# Greasy Floor, Charged Rim: Designing a Binder for YigI

Our target is YigI, a bacterial thioesterase that cuts acyl groups from coenzyme A. The site we care about poses a mixed chemical problem. Its middle is nonpolar, built from phenylalanine, leucine, isoleucine and many small alanines and glycines. Around that floor stand charged residues, mostly arginines, with a glutamate on one side. A binder has to bury greasy side chains in the middle and answer charge at the edge, without confusing the two.

Our binder is a small helical protein, and its third and fourth helices do most of the touching. Everything here, structures and outcomes alike, is computed: each edit's effect is inferred from a model of the complex, not measured at the bench.

The target: MTDFFDLARGALHAQPFSMLLGTELVQIGERGLTLRLPIRDELRQQHGFVHGGVISYLADNALTFAGAIALGPRVVTGEYKISYLRPAVRGALLARAELVYAGRGHATCQCHVYVLDGEKETLVALAQGTINRVGDGTDGNHSHAGAEASAAPPATAPDDSSAKDR

The starting binder, our first reference: DKALEALIRHGRSLREARELLRLARERAEKGDEESRRRIEEFIEDLEDIVRESDAAGGALTPTHRAEVGFIAYLLERIAKRAAQ

Backbone model:
């Protein structure tokens, strides 16, 4: 049993939005992680494809976990870009994120999102983003978008009552 | 170090977070520049966690306990790499 897998899984399970969607941690290591999200009808847009917002959520969450591998748990997404390459229809989404570079107070991460349907794995999206350590070069209060768990900190709550609600 | 490993496995109280902070400061003095920089960032996070917990009445929230555990794991990883 790796203590790191259990810690990361606990952080994921503390995110009410991730639990609402059904997101699972598959693996985490020193260079990256994999999230899995089984596709359900509630995740579909009006034409039957998985909603792009679900794919974006999964990439965002995975990128933030990848940054936390280097920076620790107090991180926020600075920015990311996602390109939707193919529709996702059935099976499960897999988001594979990796830490590409870690500097002072920031990390650059990539995420490839696939759909796995039976034995077939198809790339459906690609994302890259910058993950920042909270407090580096920012104004006063901070919001947390990534690996930080749900409950507001005492006294000065970040905007994080439901981590990864977005 | 046995003290760091024990904190990783057992402790998540505010007292134990303060002990982790003390151990992290000792480790920062011994590391190479890259390790020292990383450890100093973790020290800042632990200082913030302790301050927030004191302001809230002196107990770690579940969120703070998870954060301390995460930081402890990352500090242990740095220590293991330095010993290789």

## Helix 3 and the arginine rim

Trial 1 makes two edits: E to P at position 44 and T to D at position 63. In the reference, binder E44, on helix 3, forms a salt bridge with target R133, while T63, on helix 4, packs against target A149. Incorporating this pair is predicted to reduce affinity by a large margin, so the reference stays. P44 only grazes R133, and D63 finds no lasting partner. Proline is a poor fit inside a helix and carries no charge to offer an arginine, which probably contributes.

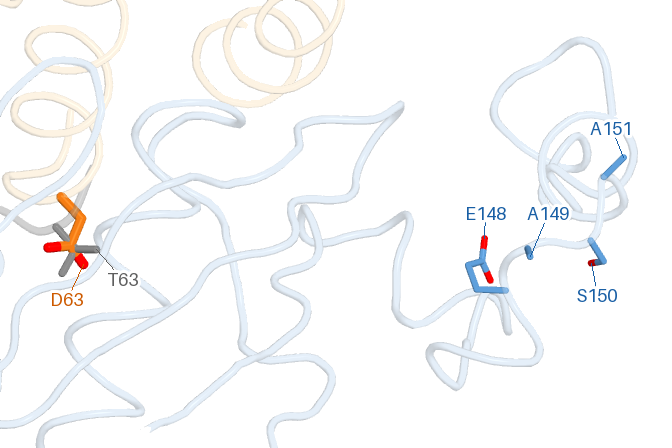
Close-up of T to D at position 63, with the old side chain in gray, the new one in orange and target residues E148, A149, S150 and A151 in blue. Only one of the repeated predictions is pictured each time, with dashes for its possible hydrogen bonds; the description keeps to bonds found in a majority of the models.

Trial 2 returns to position 44 with E to D, and adds F to G at position 70. Binder F70, on helix 4, lies across target F4, A68, G72 and P73; E44 still holds R133. If both edits were made, binding would probably be badly compromised, and the reference is kept. D44 makes only slight contact with R133 and T138, G70 only brushes L7, and the binder shifts its pose. Glycine has no side chain to cover a nonpolar floor, a likely part of the loss.

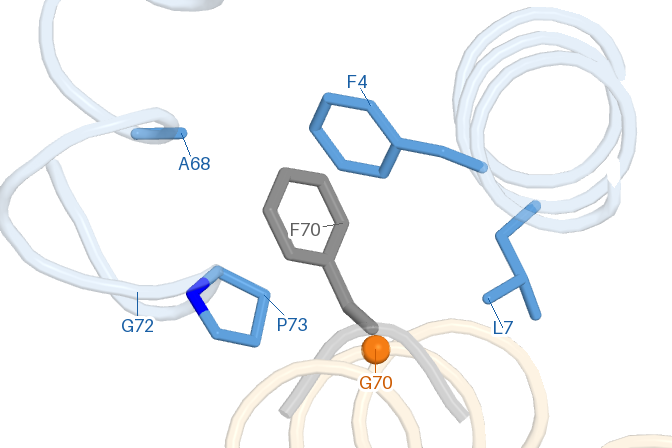
Close-up of F to G at position 70, with target residues F4, L7, A68, G72 and P73.

Trial 3 pairs D to E at position 45 with L to Q at position 74. Binder D45, on helix 3, packs on target R74 and forms a salt bridge with R133. L74, on helix 4, lightly meets A68, I69 and G72. The thing to know about this pair is that it is predicted to weaken the interaction with the target severely; the reference is unchanged. The model does not settle on a reliable placement, so there are no new contacts to explain the result.

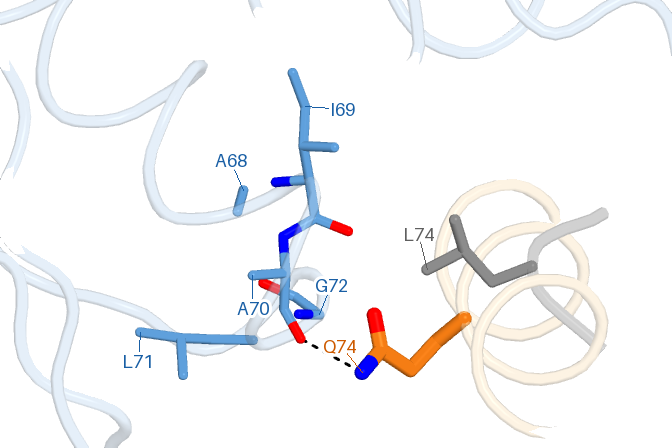
Close-up of L to Q at position 74, with target residues A68, I69, A70, L71 and G72.

Trial 4 keeps L to Q at position 74 but couples it to F to I at position 42. Binder F42, on helix 3, packs on target L71. Consequence of the pair: weakened binding, by prediction, and the reference holds. Q74 does gain a hydrogen bond to the backbone of I69, but I42 has no steady contact, the pose moves, and R81 loses its salt bridge with E30. Isoleucine is smaller than phenylalanine and not aromatic, so it may simply cover less.

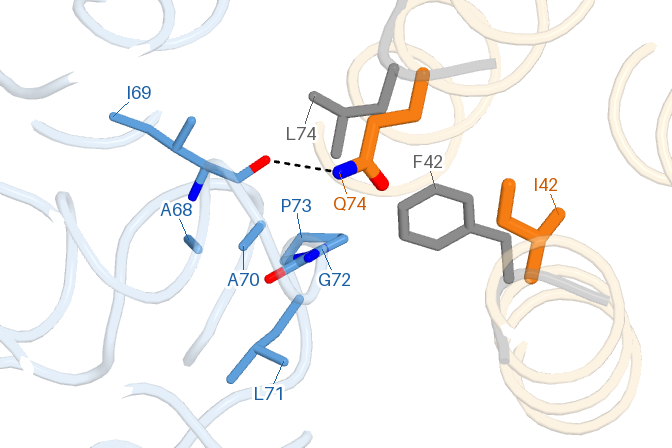
Close-up of L to Q at position 74 and F to I at position 42, with target residues A68 to G72 and P73.

Trial 5 changes R to M at position 38 and D to K at position 45. Binder R38 hydrogen-bonds to the backbone of target G103; D45 faces R74 and R133 as before. The binder is changed by both edits at once, and what follows for predicted binding is a large impairment. We carry the old reference forward. Again no trustworthy pose emerges, so contacts cannot settle the matter. Still, a lysine facing two arginines would be expected to repel them.

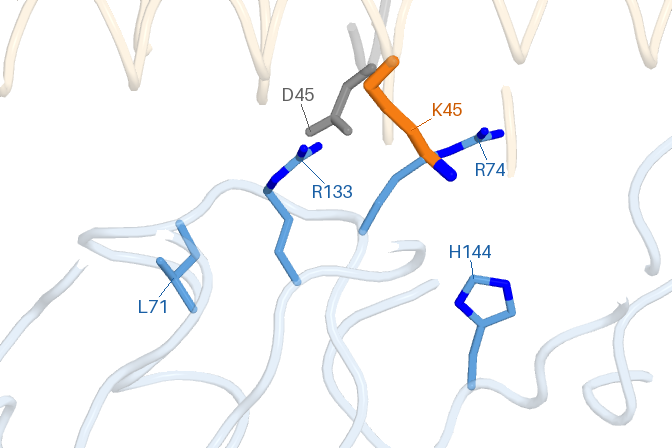
Close-up of D to K at position 45, the variant laid onto the earlier design's pose, with target residues L71, R74, R133 and H144.

## Across the floor, from L71 to F4

Trial 6 makes two edits: E to L at position 41 and E to Y at position 76. Binder E41, on helix 3, hydrogen-bonds to the backbone of target G105 and packs on R133, but also sits near the like-charged D136. E76, on helix 4, has no steady contact. Incorporating the pair is predicted to boost affinity, and this design becomes the new reference. L41 now packs on L71 and R133, Y76 packs on F4, and after a shift in pose binder I8 reaches F4 and L7. The likely reason is more nonpolar cover, with one acid taken away from D136. The two edits came together, so neither can claim the credit.

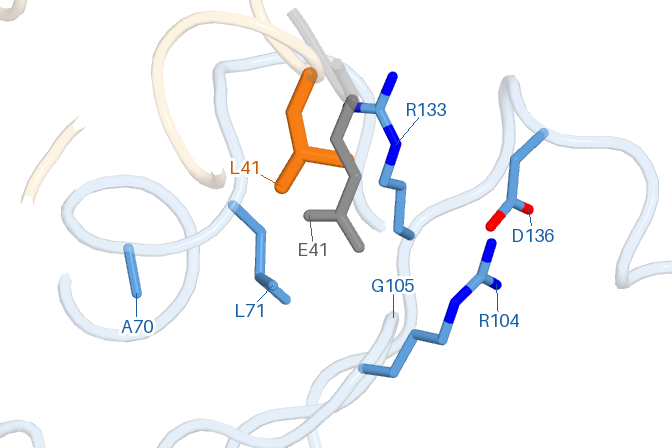
Close-up of E to L at position 41, with target residues A70, L71, R104, G105, R133 and D136.

Trial 7, against this new reference, introduces two tyrosines on helix 4: A to Y at position 66 and R to Y at position 81. A66 rests lightly near target G10, A11 and A14; R81 has a light touch on E30. If these edits were made, binding would probably be strongly compromised, and the reference remains. Locally the contacts look richer: Y66 packs on G10, and Y81 packs on and hydrogen-bonds to E30. But the pose shifts, I8 leaves F4 and L7, and L41 leaves L71. Perhaps a bulky ring at position 66 is too large for so close a fit.

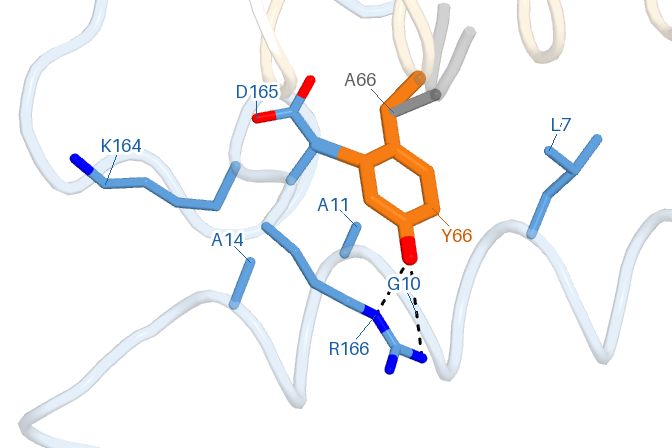
Close-up of A to Y at position 66, with target residues L7, G10, A11, A14, K164, D165 and R166.

Trial 8 edits F to L at position 42 and Y to F at position 76. In the current reference F42 packs on target G72, and Y76 on F4. The thing to know about this pair is that it is predicted to weaken the interaction with the target, so nothing is carried forward. L42 merely skims L71 and G72, F76 loses F4, and the pose moves, taking I8 off F4 and L41 off L71. Leucine, like isoleucine before it, is smaller than phenylalanine and lacks its ring, which may matter here.

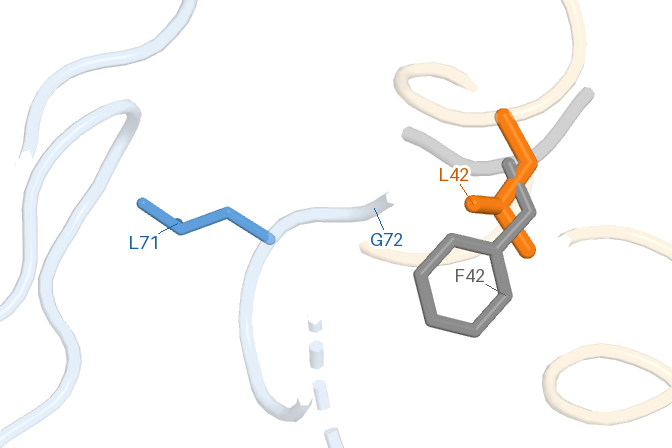
Close-up of F to L at position 42, with target residues L71 and G72.

Trial 9 edits R to M at position 12 and Y to F at position 73. Binder R12, in a loop, barely meets target L7. Y73, on helix 4, packs on F4, A8 and I28 and hydrogen-bonds to the backbone of I28. Consequence of the pair: strengthened binding, as predicted, and we have a new reference. M12 packs on F4, while F73 keeps its packing and gives up the hydrogen bond. E16, on helix 2, now hydrogen-bonds to T2, though I8 lets go of F4 and L7. An uncharged side chain suits F4 better than arginine does, a plausible cause, but the shares of the two edits stay unknown.

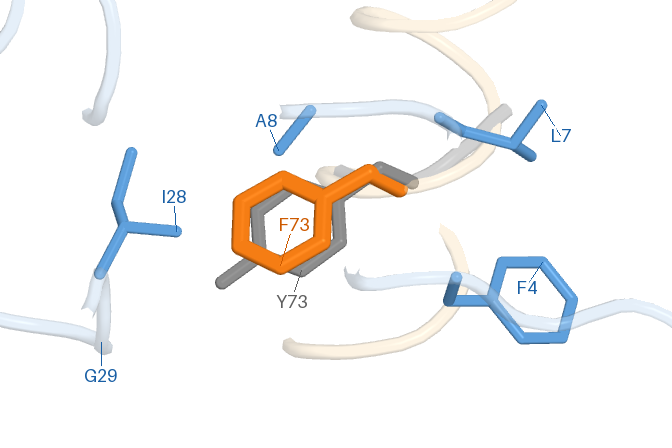
Close-up of Y to F at position 73, with target residues F4, L7, A8, I28 and G29.

## Helix 4, between E30 and R74

Trial 10 tries F to W at position 73 and R to N at position 77. F73 packs on target F4, A8 and I28; R77 lies loosely by G29 and E30. The binder is changed by both edits, and what follows for predicted binding is no net effect. The reference stays. W73 keeps the old contacts and adds G29 and I69, N77 remains loosely placed, and L41 loses L71. Gains and losses may roughly cancel.

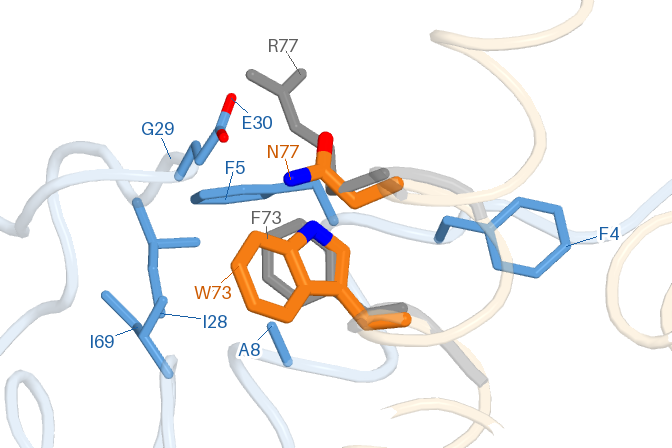
Close-up of F to W at position 73 and R to N at position 77, with target residues F4, F5, A8, I28, G29, E30 and I69.

Trial 11 places methionine twice: E to M at position 67 and R to M at position 77. Binder E67 packs on target P73 and R74 and forms a salt bridge with R74; R77 is as before. Incorporating both is predicted not to alter affinity, and the reference is retained. M67 keeps the packing but not the salt bridge, while M77 packs on G29 and E30. Added nonpolar contact may make up for the lost charge pair.

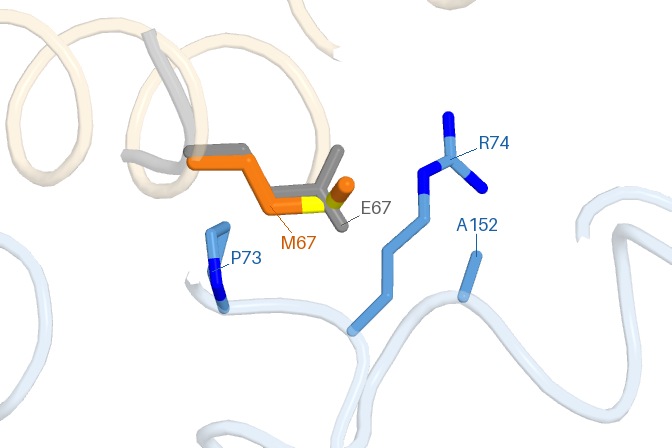
Close-up of E to M at position 67, with target residues P73, R74 and A152.

Trial 12 changes E to Q at position 67 and G to I at position 69. E67 has its salt bridge with target R74, and G69 passes close to L7. If these edits were made, binding would probably be heavily compromised; the reference does not move. Q67 still packs on P73 and R74 and hydrogen-bonds to R74, and I69 packs on L7. Yet the pose shifts and M12 loses F4. The added bulk at position 69 may push the helix away, though the pair does not prove it.

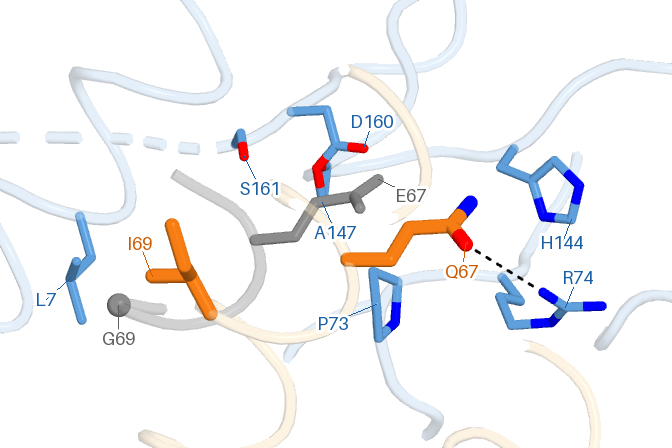
Close-up of E to Q at position 67 and G to I at position 69, with target residues including L7, P73, R74 and H144.

## The floor and its edges together

Trial 13 edits E to A at position 16 and F to E at position 70. E16 hydrogen-bonds to target T2; F70 packs on A8, A11, I28, F65, A68 and P73. The thing to know about this pair is that it is predicted to weaken the interaction with the target greatly, and the reference stands. A16 touches nothing steadily, E70 keeps only P73, and M12 comes off F4. A charged acid is ill suited to a nonpolar floor, a probable contributor.

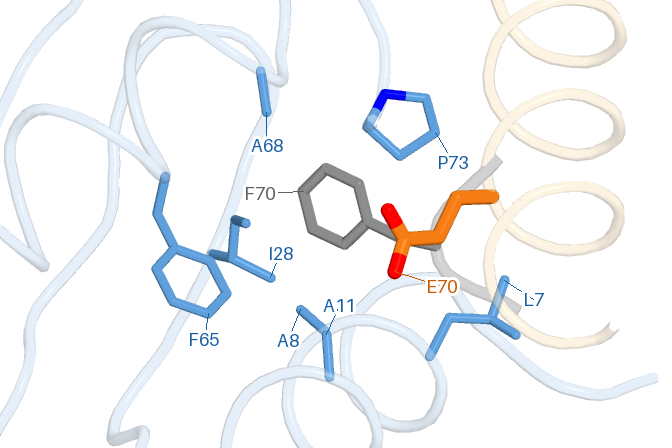
Close-up of F to E at position 70, with target residues L7, A8, A11, I28, F65, A68 and P73.

Trial 14 reverses two charges: E to R at position 16 and E to K at position 52. E16 holds target T2, and E52, on helix 3, forms a salt bridge with R74. Consequence of the pair: much weakened binding, in the prediction, so the reference is kept. Neither new side chain finds a steady partner. E44 and D48 pick up salt bridges with R133 and R74, but the pose shifts and M12 loses F4. Lysine cannot pair with R74, which likely hurts.

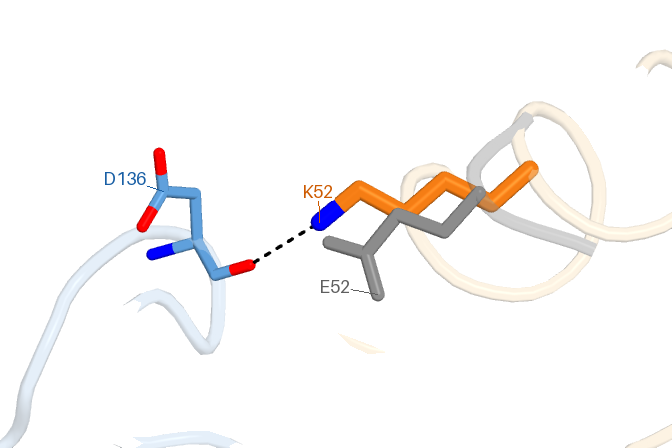
Close-up of E to K at position 52, the old binder laid onto the new pose, with target residue D136.

Trial 15 edits M to R at position 12, restoring the original residue, and S to T at position 35. M12 packs on target F4; S35, on helix 3, touches nothing steadily. The binder is changed by both edits, and what follows for predicted binding is a large impairment. The reference survives. R12 and T35 have no steady contact, the pose shifts, and E16 lets go of T2. Losing the nonpolar contact with F4 is a reasonable suspect.

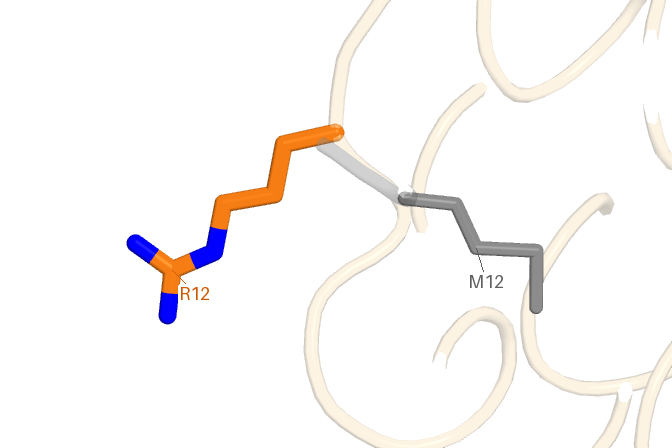
Close-up of M to R at position 12, the old binder laid onto the new pose, with no target residue close enough to be drawn.

## What this target wants from a binder

The overall best is therefore the design from trial 9, with L41, Y76, M12 and F73. It is predicted to bind far better than the start.

The final binder: DKALEALIRHGMSLREARELLRLARERAEKGDEESRRRIELFIEDLEDIVRESDAAGGALTPTHRAEVGFIAFLLYRIAKRAAQ

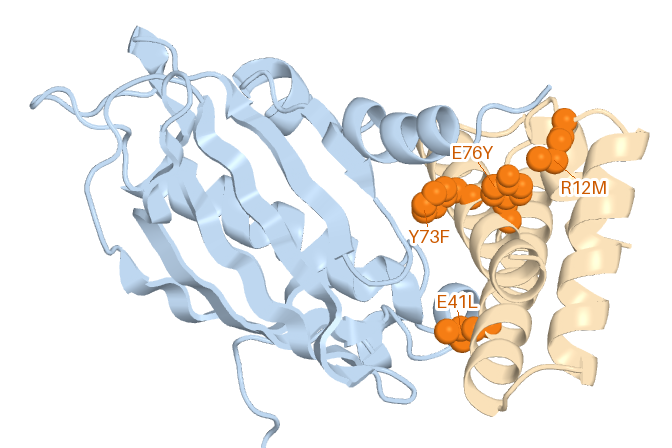
The whole final complex, target in pale blue and binder in pale orange, with side chains that differ from the start as orange spheres.

The predictions favor a broad nonpolar core. Position 70 wants a large aromatic: glycine and glutamate there both come with large losses. Position 73 accepts phenylalanine or tryptophan about equally, and position 42 does best with phenylalanine among those tried. Leucine at 41, methionine at 12 and tyrosine at 76 extend that cover toward L71 and F4. At 74, leucine looks safer than glutamine.

Around the core, the predictions favor acids facing the target's arginines: aspartate at 45 and glutamate at 52. Glutamate at 16 appears useful beside T2. Charge is less critical at 67, where methionine is tolerated, and position 77 is forgiving.

What to avoid is charge over the floor, lysine facing R74, and probably bulk at 66 and 69, where the helix runs close to the target. Most edits came in pairs, so these are leanings rather than proofs. A new local contact is no guarantee either: several variants gain one while the rest of the interface slips.